Mutations at the Interface Between a Helical Minibinder and SsrA-Binding Protein

The surface considered here poses a mixed chemical problem. Aromatic and aliphatic side chains lie beside acids, bases and a stretch of loop whose backbone is open to hydrogen bonding, so a binder must cover greasy patches without leaving charges badly matched. The target was SsrA-binding protein from Chloroflexota, a member of the family that works with tmRNA to rescue stalled ribosomes. The binder was a helical minibinder of 87 residues.

Target sequence: MKPTADTKLVATNRKAHFDYYLEEKFEAGLALLGTEIKSVRAGGVQLRDGYVAEQKGELWLLNVHIAPYSMSQNNHEALRPRKLLLHKREIKKLAVKLRASGYTIVALSMYLRGGHAKAELAVARGKQQHDKRQAISKRESDLAIRRELGRRR
Starting design: MSPAERWVRRIRRAIERRGGRVPKARMAFRNLERIARAVASGDPEELRQAVRSLRADPVGLRALARLPEAKSDPEFQRFLRAVERAQ

Predicted starting complex, target first:
């Protein structure tokens, strides 16, 4: 799911692919407070640690930092949990995946469409320590092969 | 070293030992780190927000409680139950 031409990208999570295999991606609306919407329009969003939790039959976006709106006396908490706006059927389906061992749901991007805040999220499976070591080992093996070939020549 | 800092160190090692097999515990652990920082800084508002965030993730909180290193620490278990009851 991608932002369209009438969409303003506000934030991205460039780190997510490092720790996770990203599977099914989906869009959800966000239930934001008025001061939060103002800060989102100004680009005051950090998604780096954003993820989804299930509580009381709803899905919540946690650890997304939305900067306080500087001139408001009645401001929001920067890391307030935010409800995802999804159809009930979608919530049930995602909750099943979220409960599965080795799975989580992470935030990939946040954007505005028609004045409404939306987020792109992904069902994510954690990379094993072996998978991360395998990438390093391949580089080391390539260097070893180059050294051996050069020595023969 | 505060009890919260000690718990953070122990739980971090437990999660690292398990790699990608415990992503729910890994995500919830970020909120535990926030709690420890709030305690160290003496910031009651930050502490309240971090506790709220951890309580909002009951699956992650349970995933933390189930780690063997967490099961062996009755003070940590009492703390996690207190987070569940917090308002």
């Amino acid at each position: 799911m991608k932002p369209t031409a009438d969409t303003k990208l506000v934030a991205t999570n460039r780190k997510a692919h490092f720790d996770y295999y990203l599977e099914e991606k989906f869009e959800a609306g966000l239930a934001l407070l008025g001061t939060e919407i103002k800060s989102v329009r100004a680009g005051g969003v950090q998604l780096r640690d954003g993820y989804v939790a299930e509580q009381k039959g709803e899905l919540w976006l946690l650890n997304v930092h939305i900067a306080p709106y500087s001139m408001s006396q009645n401001n929001h908490e920067a890391l307030r949990p935010r409800k995802l706006l999804l159809h009930k059927r979608e919530i049930k389906k995602l909750a099943v995946k979220l409960r599965a061992s080795g799975y989580t749901i992470v935030a990939l991007s946040m954007y505005l469409r028609g004045g409404h805040a939306k987020a792109e999220l992904a069902v994510a499976r954690g990379k094993q320590q072996h998978d991360k070591r395998q990438a390093i080992s391949k580089r080391e093996s390539d260097l070893a092969i180059r050294r051996e070939l050069g020595r023969r020549r | 070293m505060s009890p919260a800092e000690r718990w953070v160190r122990r739980i971090r090692r437990a999660i690292e030992r398990r790699g990608g097999r415990v992503p729910k515990a890994r995500m919830a652990f970020r909120n535990l780190e926030r709690i420890a920082r709030a305690v160290a800084s003496g910031d009651p508002e930050e502490l309240r927000q971090a506790v709220r965030s951890l309580r909002a993730d009951p699956v992650g909180l349970r995933a933390l409680a189930r780690l063997p290193e967490a099961k062996s620490d009755p003070e940590f278990q009492r703390f996690l139950r207190a987070v569940e009851r917090a308002q």

On the target, Y20, Y51, W60, L62 and P81 supplied most of the nonpolar surface, D49, E54 and E77 the negative charge, and residues L98 to Y103 the accessible backbone. The starting binder met this surface with helix 2, helix 3, the loop that follows and the beginning of helix 4. All the structures were computed, and every effect reported rests on a structure prediction model's score for the interface, not on a measurement. Each variant was built from the best design so far, and its mutations were kept only if it was predicted to improve on that design.

The first variant carried K to E at position 24. K24, in binder helix 2, hydrogen-bonded to the backbone of target L98, A100 and Y103 and lay against R99. The variant was a poorer predicted binder, and the mutation was not kept. The model gave no reliable placement for E24, so its contacts cannot be read. The reversal of charge probably suited this backbone-rich stretch badly.

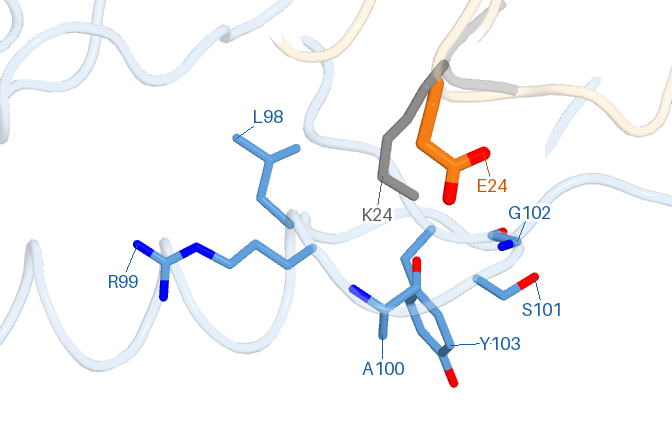
K24E laid onto the earlier design's pose, with the old side chain in gray, the new one in orange and target residues L98, R99, A100, S101, G102 and Y103 in blue. Dashes in these pictures mark polar contacts in a single prediction; a bond that most other predictions lack is treated as absent in the text.

The next mutation was A to Y at position 56, in helix 3, where the small alanine touched only target P81. Predicted affinity was far higher, and Y56 became part of the best design so far. The tyrosine reached Q55, W60 and L62 as well as P81. A large aromatic side chain probably covered much more of this largely nonpolar patch than a methyl group could.

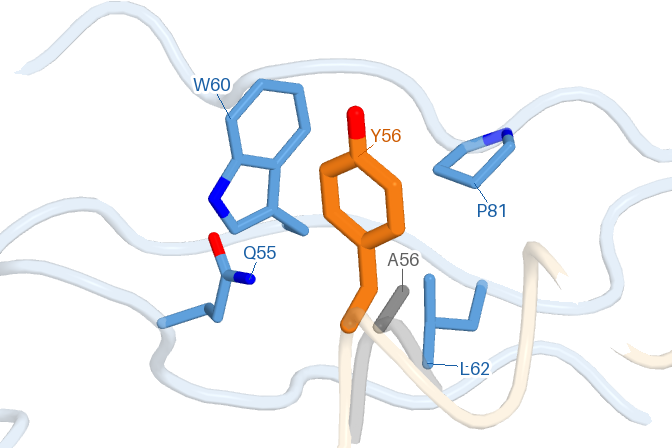
A56Y beside target residues Q55, W60, L62 and P81.

The same position was then changed from Y to I, putting at risk the contacts with Q55, W60, L62 and P81. Predicted affinity fell sharply, and Y56 was retained. No trustworthy position was modelled for I56. Isoleucine is hydrophobic but smaller and not aromatic, which suggests that greasiness alone did not meet the need here.

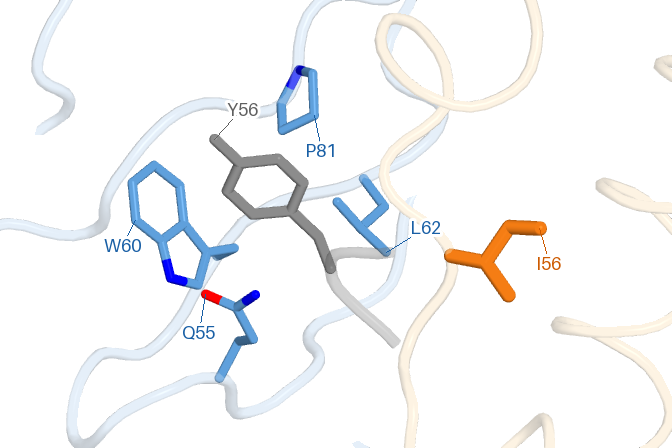
Y56I laid onto the earlier design's pose, with target residues Q55, W60, L62 and P81.

A double variant combined G to E at position 19 with Y to H at position 56. G19 sat in a loop before helix 2 and had no lasting contact with the target, whereas Y56 held its four-residue patch. The pair made a much poorer predicted binder, and neither mutation was kept. The model was unsure of both new side chains. The loss of tyrosine's bulk may have contributed, but the two effects cannot be separated.

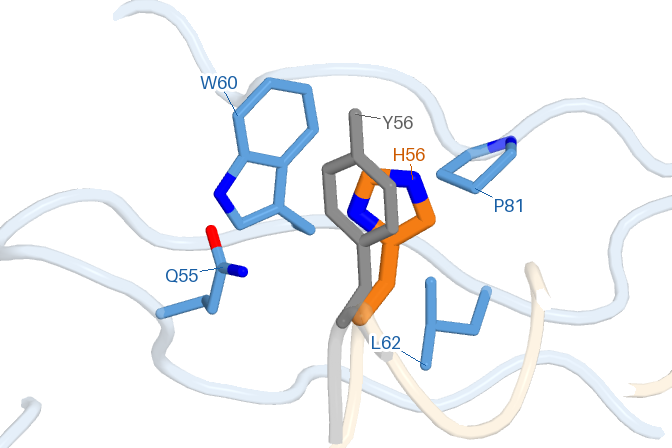
Y56H laid onto the earlier design's pose, with target residues Q55, W60, L62 and P81.

Attention moved to D57, in the loop after helix 3, which hydrogen-bonded to target Y51 and rested against Y51 and A53. The mutation was D to N at position 57. This variant was a far poorer predicted binder, so the aspartate stayed. N57 could not be placed with confidence. Because asparagine is nearly the same size but uncharged, the negative charge itself may have mattered.

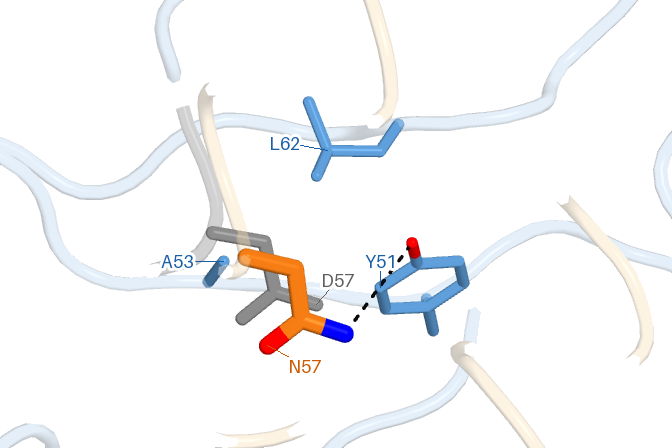
D57N beside target residues Y51, A53 and L62.

V to Q at position 59 altered a residue near the start of helix 4 that had made no lasting contact with the target. The variant was a better predicted binder, and Q59 was carried forward. The new side chain formed a hydrogen bond with target E54. A polar group was probably a better neighbor than valine for this acidic residue.

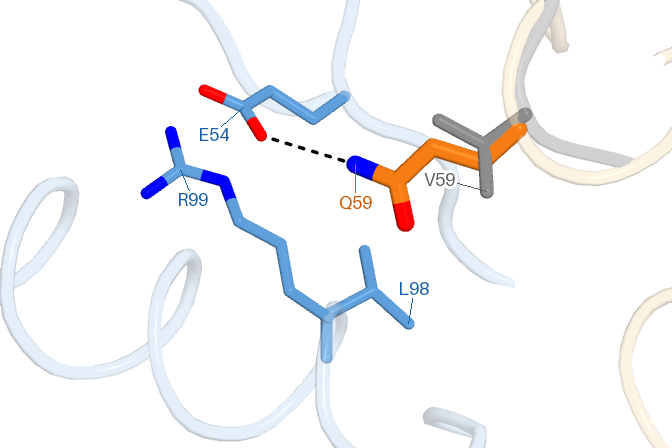
V59Q beside target residues E54, L98 and R99.

In helix 2, R34 formed a salt bridge with target D49, hydrogen-bonded to N63 and lay against L79. The mutation was R to H at position 34. Predicted affinity decreased, and the arginine was kept. H34 retained only a marginal contact with N63. Elsewhere, K24 gained contact with R99 while R52 lost its contact with P81. Histidine is shorter and usually carries less positive charge, which likely weakened the match to D49.

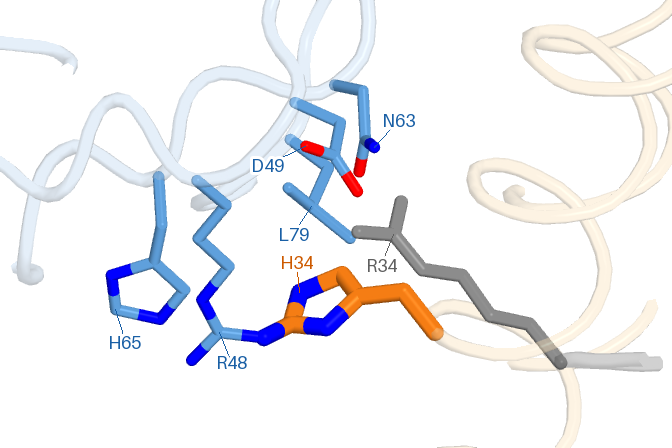
R34H beside target residues R48, D49, N63, H65 and L79.

P to L at position 58 tested the first turn of helix 4, where the proline rested on target Q55. Predicted affinity was essentially unchanged, and P58 stayed in the best design so far. L58 made no lasting contact with the target. The contacts do not explain why losing the one to Q55 cost so little.

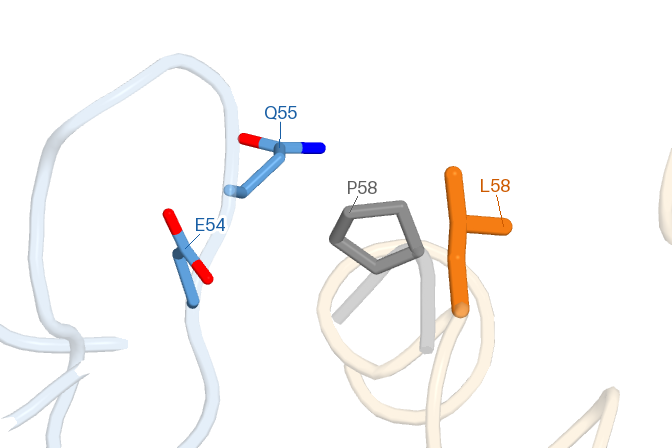
P58L beside target residues E54 and Q55.

At position 46, in helix 3, the mutation was E to D. E46 had only a fleeting contact with target L79. The variant was a poorer predicted binder and was set aside. D46 had no durable contact at all. Aspartate keeps the charge but is shorter, which may account for the lost touch, although so slight a contact hardly explains the whole decline.

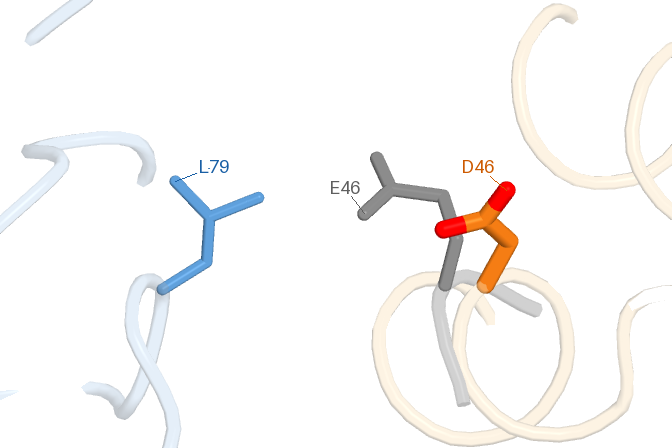
E46D beside target residue L79.

Position 57 was next changed from D to F. In the best design so far, D57 hydrogen-bonded to target Y51 and lay against Y51, A53 and L62. Predicted affinity was very much lower, and the mutation was rejected. F57 still covered all three residues but lost the hydrogen bond. N31 also lost its bond to N63, and the side chain of Q59 now bonded to the backbone of E54 and lay against that residue. Nonpolar coverage apparently did not replace the polar, charged character of aspartate.

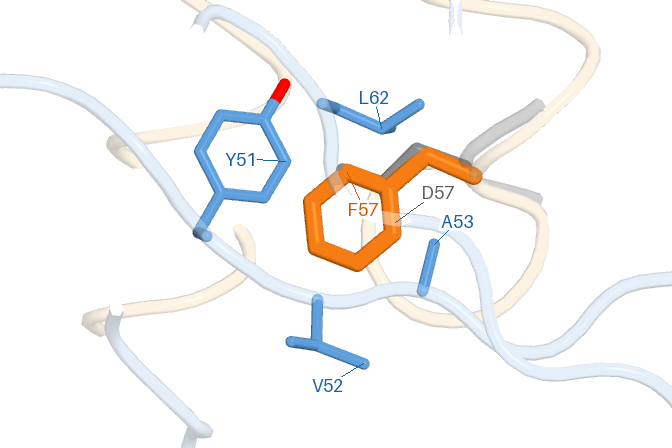
D57F beside target residues Y51, V52, A53 and L62.

Another double variant paired K to Q at position 24 with Y to F at position 56. K24 bonded to the backbone of L98, A100 and Y103, and Y56 covered Q55, W60, L62 and P81. Together the mutations gave a far poorer predicted binder, and both were dropped. Q24 kept its bonds to L98 and Y103 but not to A100, while F56 touched the same four residues as tyrosine. R30 gained contact with D49, but three contacts at the edge of the interface disappeared: the backbone bond from R55 to Q55, the contact of P58 with Q55 and the bond from Q59 to E54. Loss of the lysine's charge, of the tyrosine's hydroxyl or of both could be responsible.

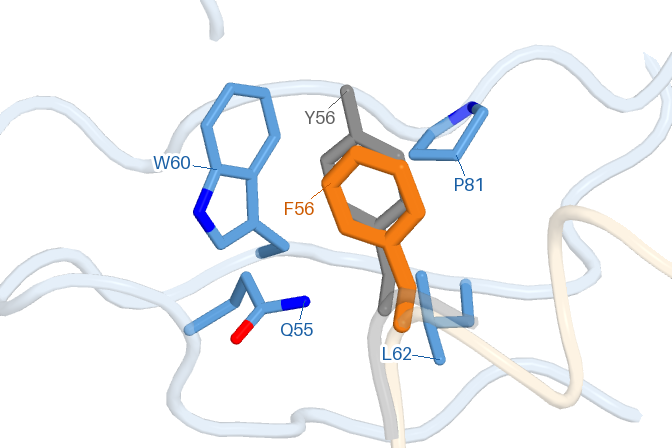
Y56F beside target residues Q55, W60, L62 and P81.

D to M at position 57 replaced the same acid, with its hydrogen bond to Y51 and its contacts with Y51, A53 and L62, by a flexible nonpolar side chain. The predicted affinity dropped by a large margin, and D57 remained. The model did not settle on a dependable position for M57. Like phenylalanine, methionine lacks the charge and polarity that this spot seemed to need.

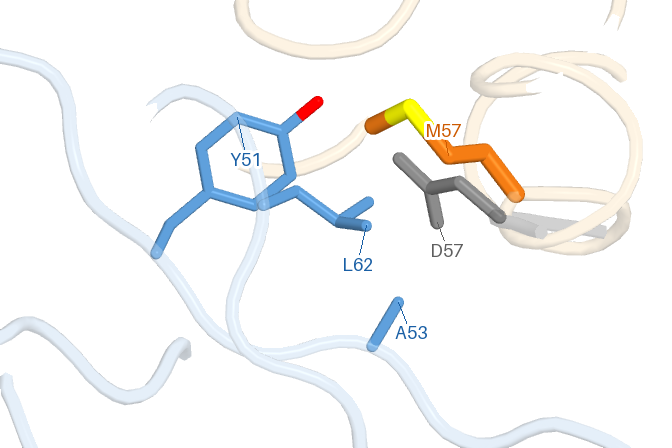
D57M beside target residues Y51, A53 and L62.

M27, in helix 2, lay against the target's aromatic residues Y20 and Y51. The mutation was M to K at position 27. The result was a much poorer predicted binder, and methionine was retained. K27 had no position that could be trusted. A charged side chain was probably a poor substitute for a nonpolar one against this aromatic pair.

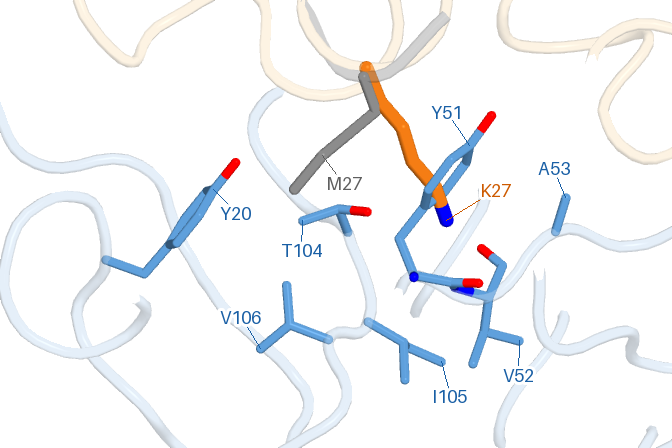
M27K laid onto the earlier design's pose, with target residues Y20, Y51, V52, A53, T104, I105 and V106.

At position 24 the mutation was now K to L, again affecting the bonds to the backbone of L98, A100 and Y103. Predicted affinity decreased greatly, and the lysine stayed. L24 touched T104 instead, and the whole binder shifted on the target. Leucine's side chain cannot form hydrogen bonds, so it could not replace those made by lysine.

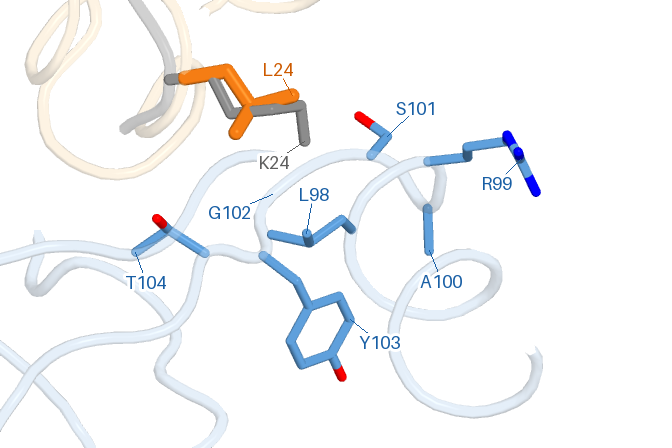
K24L beside target residues L98, R99, A100, S101, G102, Y103 and T104.

R to E at position 52 was combined with D to P at position 57. R52, in helix 3, formed a salt bridge with target E77 and lay against P81, while D57 kept its bond to Y51 and its contacts with Y51, A53 and L62. This variant was a far poorer predicted binder, and neither mutation was carried forward. Neither new residue was placed reliably. E52 would bring one acid towards another, and P57 would remove aspartate's charge, but the share of each cannot be determined.

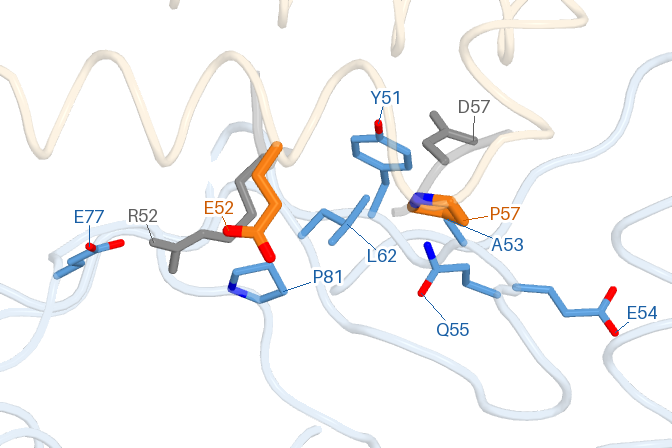
D57P and R52E laid onto the earlier design's pose, with target residues Y51, A53, E54, Q55, L62, E77 and P81.

R to M at position 34 again removed the arginine that bridged to D49, bonded to N63 and touched L79. The variant was a poorer predicted binder, and R34 was kept. M34 held on to L79 but lost both polar interactions, even though R30 gained contact with D49. Nonpolar contact alone was probably not enough beside an acid.

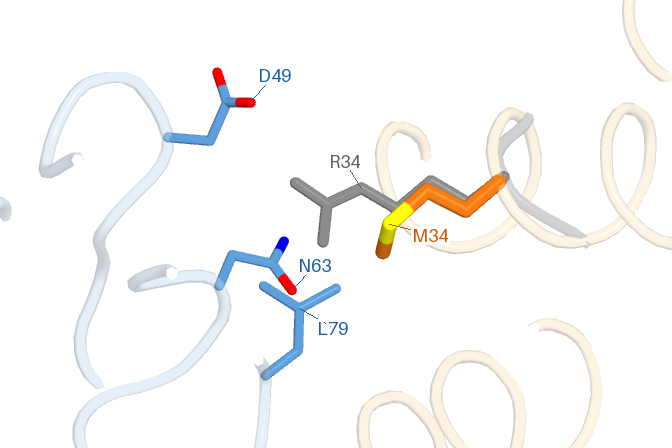
R34M beside target residues D49, N63 and L79.

Q49, in helix 3, lay against target E77 and hydrogen-bonded to the backbone of L79. The mutation was Q to Y at position 49. Predicted affinity was lower, and glutamine remained in place. Y49 still touched E77 but lost the bond to L79, and R52 lost its contact with P81. The bulkier aromatic side chain seemingly did not make up for glutamine's polar interaction.

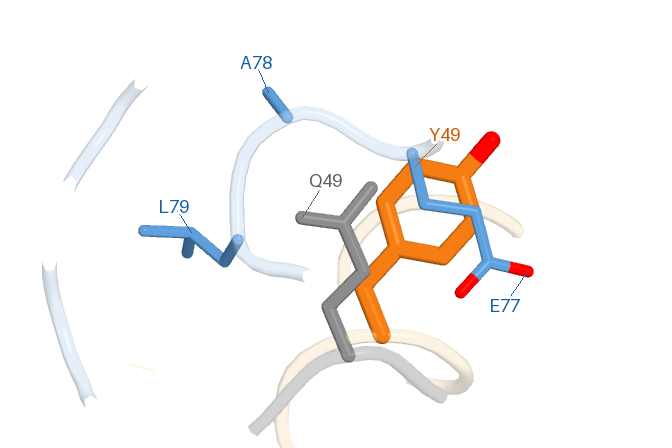
Q49Y beside target residues E77, A78 and L79.

The last variant joined R to A at position 55 with L to I at position 61. R55, in helix 3, hydrogen-bonded to target Q55 through its backbone, and L61, in helix 4, had no lasting contact. The pair gave a better predicted binder, and both mutations were adopted. A55 kept the backbone bond, and I61 still made no lasting contact. Elsewhere, K24 gained contacts with L98 and R99, and R30 gained one with D49. The new side chains do not explain the gain directly, and it cannot be assigned to either mutation.

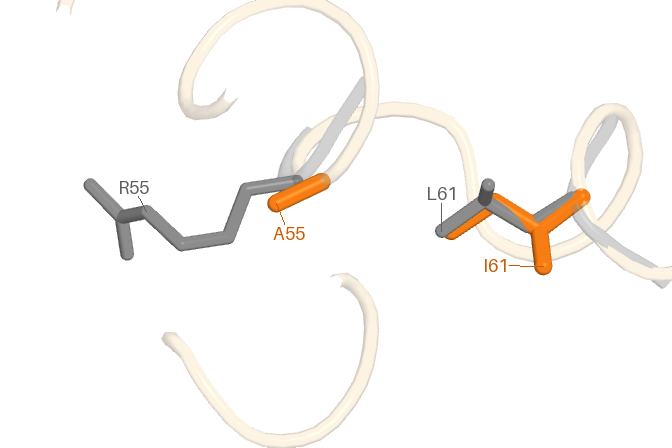
R55A and L61I, with no target residue close enough to be drawn.

This last variant was the best design overall. It carried A56Y, V59Q, R55A and L61I, and was a far better predicted binder than the starting design.

Final design: MSPAERWVRRIRRAIERRGGRVPKARMAFRNLERIARAVASGDPEELRQAVRSLAYDPQGIRALARLPEAKSDPEFQRFLRAVERAQ

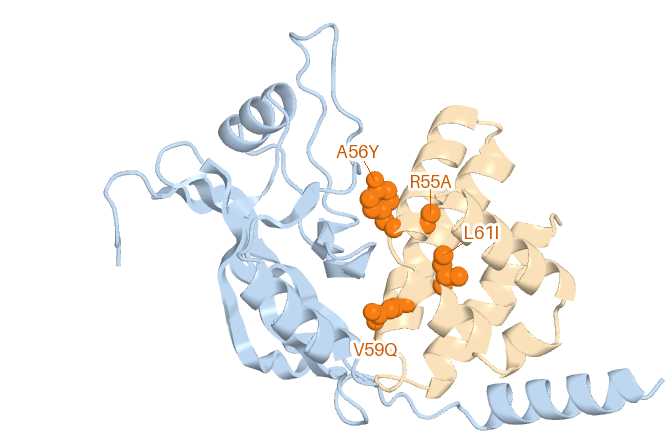
The whole final complex, with the target in pale blue, the binder in pale orange and the side chains that differ from the starting design as orange spheres.

Taken together, the predictions favored a binder that matched each part of this surface with its own chemistry. At position 56 they favored tyrosine, whose broad aromatic side chain covered Q55, W60, L62 and P81. Isoleucine failed there by itself, whereas histidine and phenylalanine were tried only alongside other mutations, so the value of the hydroxyl remains open. At position 57 they favored aspartate beside Y51: asparagine, phenylalanine and methionine were each much poorer, and proline was tested only in a pair.

Lysine was favored at position 24, facing the backbone from L98 to Y103. Glutamate and leucine were both poorer there, and glutamine was not tested alone. A nonpolar side chain was favored at position 27, against Y20 and Y51, where lysine did badly. Arginine at position 34 suited D49 and N63 better than histidine or methionine, and glutamine at position 49 did better than tyrosine near E77 and L79. Glutamine at position 59 was preferred to valine beside E54.

R48 and R52 both formed salt bridges with E77. That argues for keeping positive charge there, although R48 was never varied and R52 was changed only in a pair. Position 58 appeared tolerant, and the benefit of the changes at 55 and 61 could not be divided. The main things to avoid were lost charge at position 57, a charged side chain against the Y20 and Y51 pair, and nonpolar replacements where the binder met the target through hydrogen bonds or salt bridges.